Mutating a minibinder against a STAS domain-containing protein

The target was a STAS domain-containing protein from Amycolatopsis.

Target sequence: MASGPESVSGFEIEALRRAGAVVVRVAGEVDLAAVPWLRRFLARALADRPALLVVDLSGVEFLGIRAVSELVRARRAAGEATQVRVVAPGGASLRPLTLAGVTREVSVTATLAQALADR

Starting binder sequence: MKTAKEKLSEILLKLLKAVDYLEDNPDEADESIFKEAFSLIFELKKLLKENKKIDEDLWYYVKRSKQELLDEIIDYYKEYLKRKKKKK

This is the structural model for those sequences.
């Protein structure tokens, strides 16, 4: 499954297929207003039952704490059927994940290439 | 011994759990969950005041997260009060 890009003030999200994975790419301010969009895109991606779902946060300028909760929910919803990997190069994307302990539950890489390579 | 970062993380996670519960159980929430949620907000505010010397980016992230969660808790509390009023 692929979904076209969506844009709300300061927030962008899209889904696409790449190298046999579903990639949900997120950019900008991922605050409380963005959470319903993030939830919808992740649910749609998981409904396709891909072998790999990558959530690419490399374009994120702020990752709100409720958005972090959605990543954990998606990882748990994926179970063993879908591998879930998160791209978080550092700074605004990685610090919230580390603070909330998400790196213990979800595989995190620095680049999209790394996330797609470990199969 | 817990670091400031670990203490802040623990309180944030408890608060997230409370907000998740409120989202998932809107008709079953009672005064006790709100009392707990506001207590966690107060504790987080106190920890932020006590730990102003930590990484500036981390400090502002936690402060912003606290406010975001507080705003949600207030909205849930208003809905809870409306339900109590209707049952009179």
């Amino acid at each position: 499954m692929a979904s076209g890009p969506e844009s709300v003030s300061g927030f962008e999200i899209e889904a696409l297929r790449r190298a046999g994975a579903v990639v949900v790419r997120v950019a900008g301010e991922v605050d409380l207003a963005a959470v319903p969009w993030l939830r919808r895109f992740l649910a749609r991606a998981l409904a396709d039952r891909p072998a790999l779902l990558v959530v690419d946060l490399s374009g994120v300028e702020f990752l709100g704490i409720r958005a972090v909760s959605e990543l954990v929910r998606a990882r748990r919803a994926a179970g063993e059927a879908t591998q879930v990997r998160v791209v978080a190069p550092g700074g605004a994307s990685l610090r919230p994940l580390t603070l909330a302990g998400v790196t213990r539950e979800v595989s995190v890489t620095a680049t999209l290439a790394q996330a797609l390579a470990d199969r | 011994m817990k670091t400031a970062k670990e203490k802040l993380s623990e309180i944030l996670l408890k608060l997230l759990k409370a907000v998740d519960y409120l989202e998932d159980n809107p008709d079953e929430a009672d005064e006790s969950i709100f009392k707990e949620a506001f207590s966690l907000i107060f504790e987080l505010k106190k920890l932020l005041k006590e730990n102003k010397k930590i990484d500036e980016d981390l400090w502002y992230y936690v402060k912003r997260s606290k406010q975001e969660l507080l705003d949600e808790i207030i909205d849930y509390y208003k809905e809870y009060l409306k339900r109590k009023k209707k049952k009179k």

All structures and binding effects here were predicted rather than measured, and experiments might show otherwise.

The first variant combined the binder mutations L16M, A18L and Y76F. L16, in helix 1, had packed against target I65, while A18 in the same helix and Y76 in helix 3 had no lasting contact with the target. The variant's affinity was estimated to be higher than that of the starting design, so it became the template, the design on which further mutations were made. M16 reached target A100 as well as I65, and binder L12 also met I65, although binder S9 lost a hydrogen bond to the target L99 backbone. The longer, flexible methionine may have fitted this nonpolar patch better, but L18 and F76 could have contributed without touching the target.

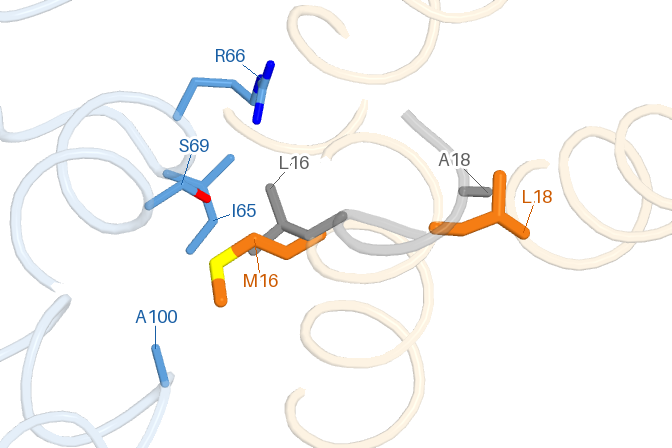
L16M and A18L with target I65, R66, S69 and A100; old side chains are gray, new ones orange and target residues blue. Here and below, any dashes link polar atoms that lie close in one sampled model; only those that persist from model to model count as bonds in the text.

L58K replaced a helix 3 leucine that rested on target L99. With this mutation, binding was expected to weaken greatly, and the template was retained. The binder shifted position, K58 only grazed target F11, and binder Y61 came away from L99. A charged side chain probably suited this nonpolar spot poorly.

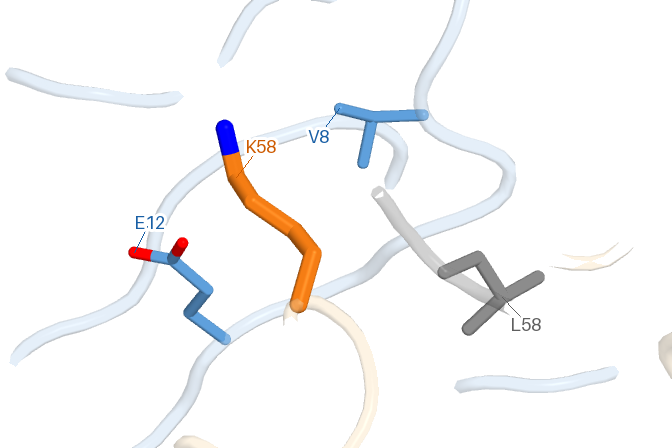
L58K with target V8 and E12, with the template overlaid on the variant's pose.

S9T, Y61V and S65L were tried together. S9, in helix 1, had touched target L99. In helix 3, S65 had touched target I65, while Y61 lay against target F62, P96 and L99 and hydrogen-bonded to the backbone of L63 and I65. This mutant's predicted binding was sharply diminished. T9 hardly reached L99, and L65 spread over target F62, G64 and I65. V61 touched only target R95 and P96, so losing the tyrosine's ring and hydroxyl was a plausible cause, though not one tested separately.

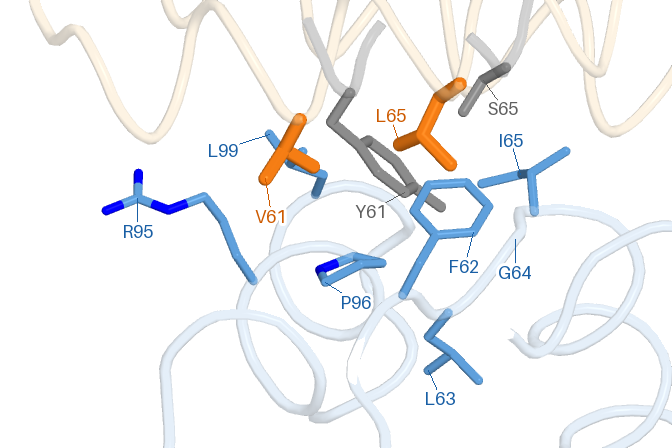
Y61V and S65L with target F62, L63, G64, I65, R95, P96 and L99.

S9E put an acid in place of the serine beside target L99. The variant was predicted to be affinity-preserving and was not adopted. E9 still lay against L99, and binder M16 gained target V68, while binder L12 and L58 lost their packing. Position 9 seemed to tolerate a charge, perhaps because the carboxylate could face solvent.

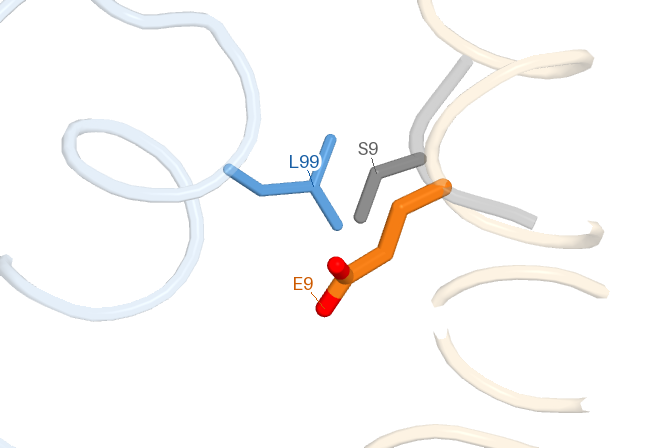
S9E beside target L99.

D57E lengthened a helix 3 acid that only brushed target R95. For this variant, the modelled strength of binding stayed about the same, and the template kept D57. E57 formed a salt bridge with R95, but an exposed ion pair may gain little once the costs of shedding water and ordering side chains are paid.

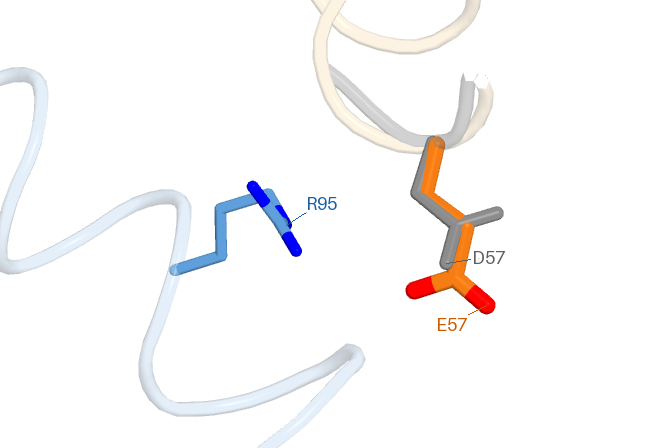
D57E beside target R95.

E68N altered a helix 3 glutamate that lay against target L32. The variant's affinity was estimated to be lower than the template's. N68 hydrogen-bonded to target D31 instead, and binder D20 lost its hydrogen bond to target S69. The shorter side chain apparently gave up more than its new bond returned.

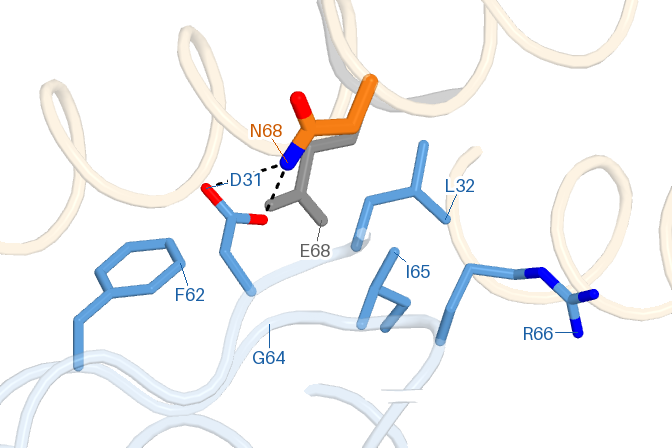
E68N with target D31, L32, F62, G64, I65 and R66.

L58A trimmed the binder leucine that sat on target L99. Once it was applied, binding was expected to weaken. A58 no longer reached L99 and only skimmed target R95. Together with L58K, this suggested that the template benefited from nonpolar bulk here, and that removing it cost less than replacing it with a positive charge.

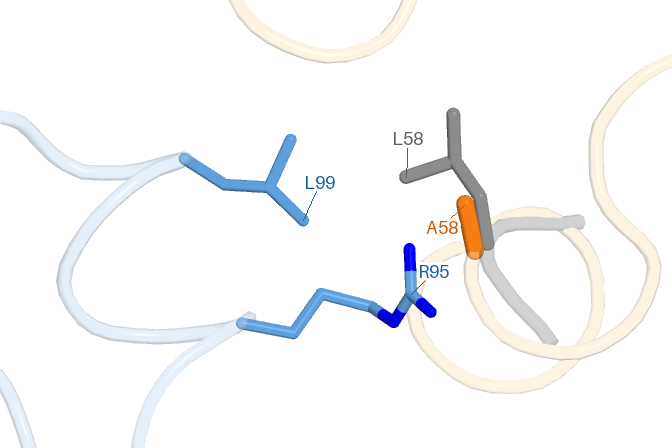
L58A with target R95 and L99.

The next variant carried S9D, V19L and L69V. S9 had touched target L99, V19 in helix 1 had touched target R66, and L69 in helix 3 had spanned target I65 and R66. The mutant's computed binding was diminished. D9 and L19 kept their partners, but V69 reached only I65. Binder Y61 also lost its hydrogen bond to the I65 backbone, and binder S65 its packing there. Valine, shorter and less suited to helices than leucine, may have loosened this region, although the other mutations could have shared the blame.

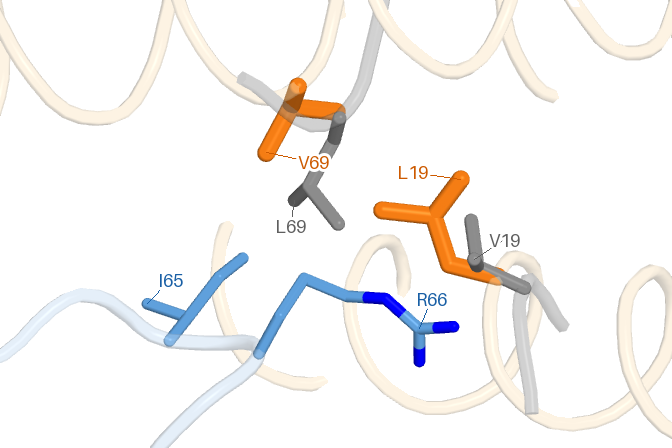
L69V and V19L with target I65 and R66.

Y61F, E68N and E72T all fell in helix 3. Y61 had supplied ring packing and hydrogen bonds to the target backbone, E68 had touched target L32, and E72 had packed against target L32 and R66, forming a salt bridge with the latter. The variant was predicted to be affinity-lowering. F61 kept the packing but lacked the hydroxyl for those bonds, N68 had no stable partner, and T72 hydrogen-bonded to R66. E68N had already been unfavorable alone, so the missing hydroxyl was only one candidate explanation.

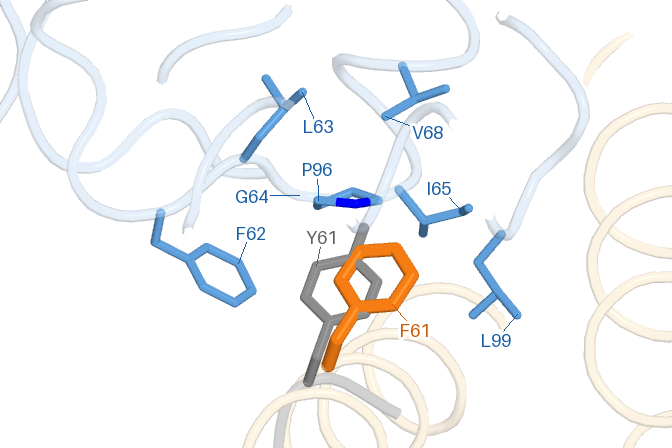
Y61F with target F62, L63, G64, I65, V68, P96 and L99.

M16H, D57E and E68Q came next. M16 had covered target I65 and A100, D57 had grazed target R95, and E68 had leaned on target L32. For this variant, the predicted strength of binding shrank greatly. H16 kept I65 and hydrogen-bonded to target S69 but left A100, E57 paired with R95, and Q68 stayed on L32. Since D57E alone had changed little, the likelier causes were the rigid, polar ring at position 16 or the lost charge at 68.

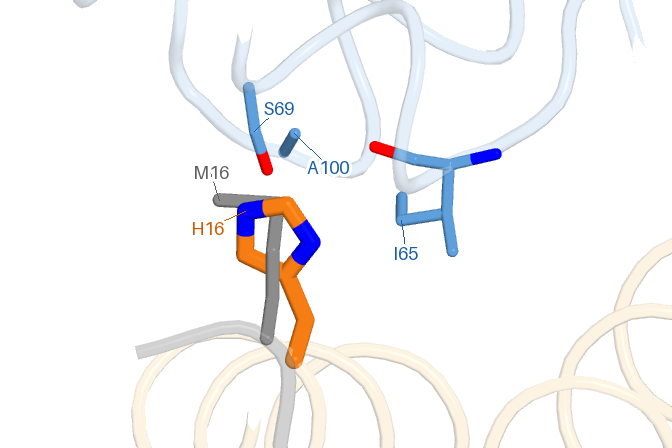
M16H with target I65, S69 and A100.

D57F, L58Y and L69Y placed aromatic rings along helix 3. D57 had lightly touched target R95, L58 had met target L99, and L69 had met target I65 and R66. Affinity was estimated to fall below the template's. Each ring packed against the same partners as its predecessor, and binder L12 lost target I65. These contacts did not clearly explain the decline.

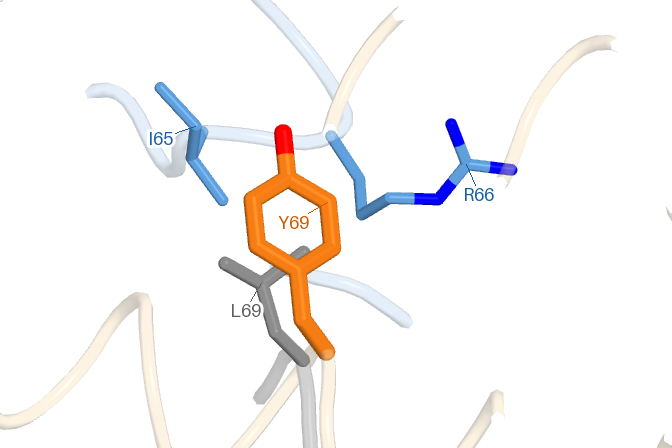
L69Y with target I65 and R66.

I11V shortened a helix 1 residue that had no regular contact with the target. With this change, binding was expected to persist essentially unchanged, and the template kept I11. V11 likewise stayed out of the interface, which probably explained why the missing carbon mattered so little.

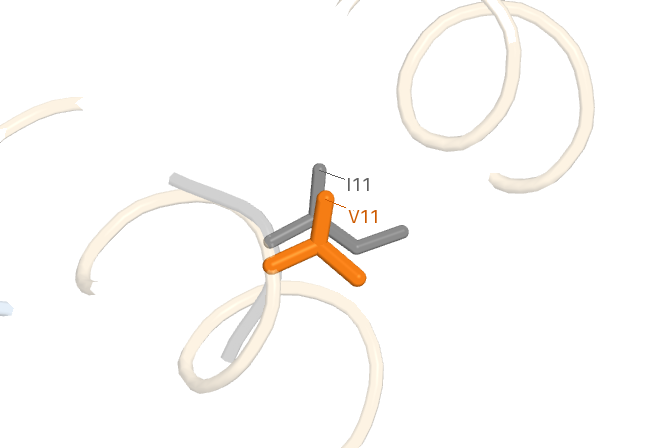
I11V, with no target residue near enough to be drawn.

Another variant joined S9E, S65D and L69F. S9 had contacted target L99, S65 target I65, and L69 both I65 and R66 of the target. This mutant's modelled binding was severely diminished. The new residues kept those partners, and D65 hydrogen-bonded to the I65 backbone. However, binder Y61 lost its bonds to the target backbone, and binder E68 sat near the like-charged target D31. As S9E alone had been tolerated, the aspartate or the phenylalanine probably disturbed the tyrosine's site.

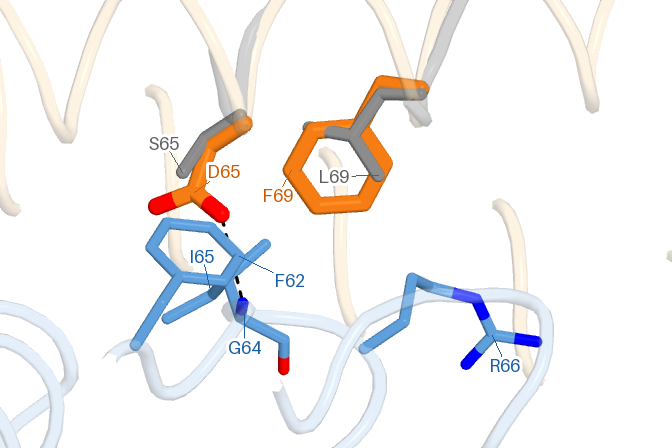
L69F and S65D with target F62, G64, I65 and R66.

S9I exchanged the serine on target L99 for a branched, nonpolar residue. The variant was predicted to be affinity-enhancing and became the template. I9 packed against L99, which binder L58 and Y61 no longer touched. Binder M16 gained target V68 and binder E68 gained target D31, while binder L12 left target I65. Isoleucine likely offered L99 a better hydrophobic partner than serine or glutamate had, and here the credit belonged to a single mutation.

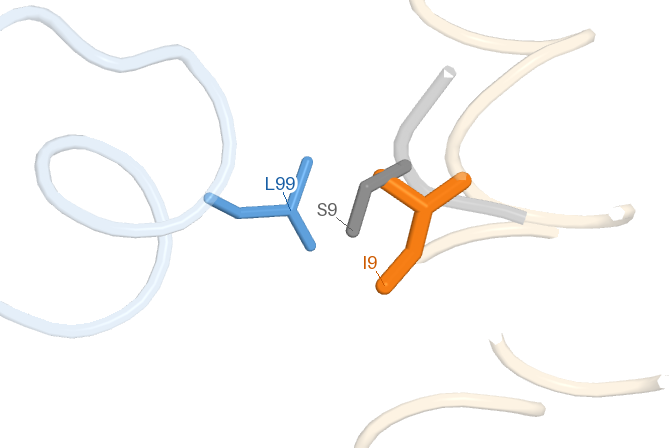
S9I beside target L99.

Y61N, E68I and E72R were made on this template. Y61 had packed against target F62 and P96 and bonded to the nearby backbone. E68 had touched target D31 and L32, bonding to the L32 backbone, and E72 had touched L32 and paired with target R66. The computed strength of binding dropped steeply. The binder could not be placed reliably, so its new contacts were unknown. Removing the ring and putting a positive charge near R66 were both plausible liabilities.

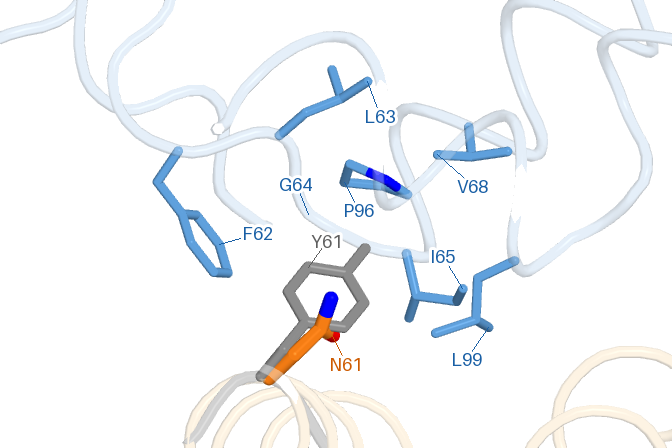
Y61N overlaid on the template's pose, with target F62, L63, G64, I65, V68, P96 and L99.

E72Q neutralized the glutamate that lay on target L32 and formed a salt bridge with target R66. The variant's affinity was estimated to be close to the template's, and it was not carried forward. Q72 kept both partners and hydrogen-bonded to R66, although binder L69 lost touch with that arginine. A negative charge at position 72 therefore appeared dispensable.

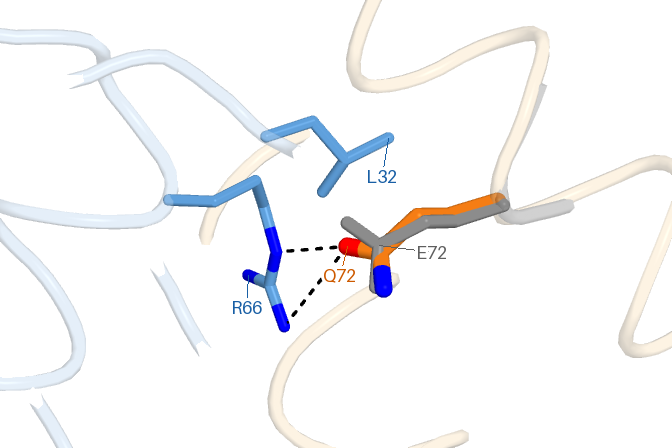
E72Q with target L32 and R66.

L13F, E68F and E72D were then combined. L13, in helix 1, had rested on target A100, E68 on target D31 and L32, and E72 on target L32 and R66. With these mutations, binding was expected to weaken greatly. F13 kept A100, but binder M16 lost both that residue and target V68. F68 met target D31 and F62 and gave up the backbone hydrogen bond, while D72 kept only the salt bridge. Neither touched L32, and that loss or crowding by F13 may have been responsible.

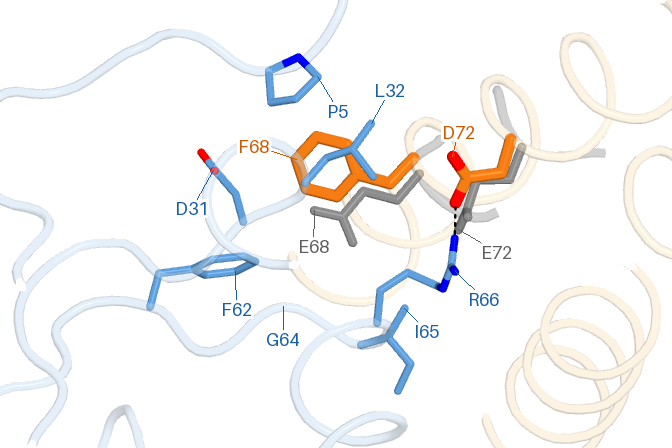
E68F and E72D with target P5, D31, L32, F62, G64, I65 and R66.

M16N, V19L and E72T were applied together. M16 had packed against target I65, V68, S69 and A100, V19 against target R66, and E72 against target L32 and its salt-bridge partner R66. The mutant's predicted binding was enhanced, and it became the template. N16 kept I65 and hydrogen-bonded to target R66 and S69, whereas L19 and T72 made only glancing contacts. The compact amide may have suited this partly polar site better than histidine had, though none of these mutations was tested alone.

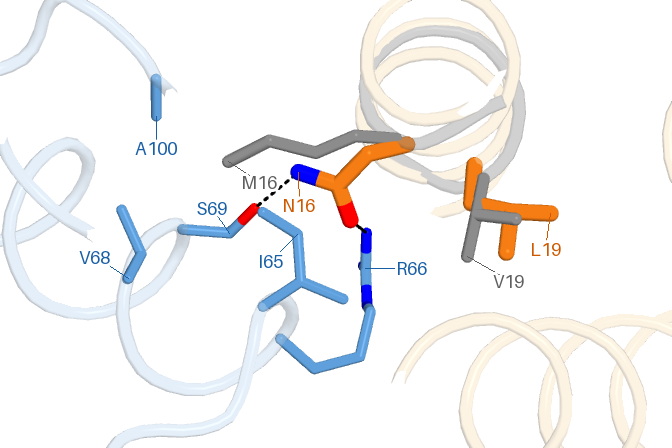
M16N and V19L with target I65, R66, V68, S69 and A100.

That variant was the best overall, differing from the start by S9I, L16N, A18L, V19L, E72T and Y76F. It was predicted to bind far better than the starting design, and its interface was modelled with confidence.

Final binder sequence: MKTAKEKLIEILLKLNKLLDYLEDNPDEADESIFKEAFSLIFELKKLLKENKKIDEDLWYYVKRSKQELLDTIIDFYKEYLKRKKKKK

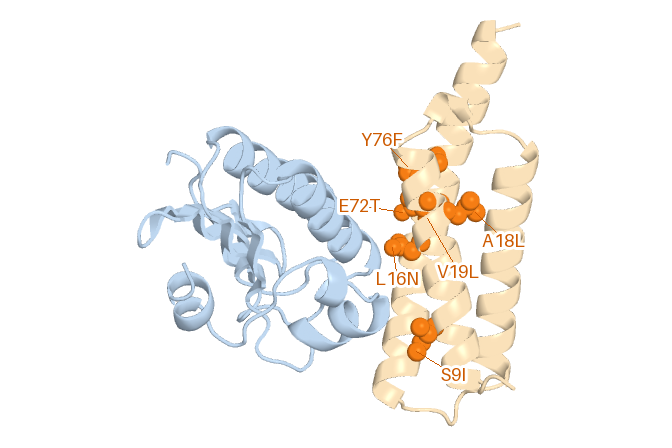
The final complex, with the target pale blue, the binder pale orange and side chains that differ from the start as orange spheres.

Overall, the predictions favored aliphatic side chains on the target's nonpolar patches: binder I9 and L13 around target L99 and A100, leucine at binder position 58, and binder L69 on target I65 and R66. They favored tyrosine at binder position 61, packing against target F62, P96 and L99 while bonding to the backbone, with a small serine nearby at 65. Binder E68 suited target L32, and N16, in combination with L19 and T72, suited target R66 and S69. Salt bridges, never tested by mutation at these binder positions, completed the interface: binder D20, E23 and D24 with the target's R39, R66 and R73 cluster, binder D55 with target R95, and binder R64 with target E29.

The predictions disfavored lysine or alanine at binder position 58 and asparagine at 68. They also disfavored every combination that replaced binder Y61, S65 or L69, or that added aromatic bulk at the interface. Gaining a salt bridge at binder position 57 or losing one at 72 changed little, so the predictions favored protecting well-fitted packing and backbone hydrogen bonds over adding charge pairs.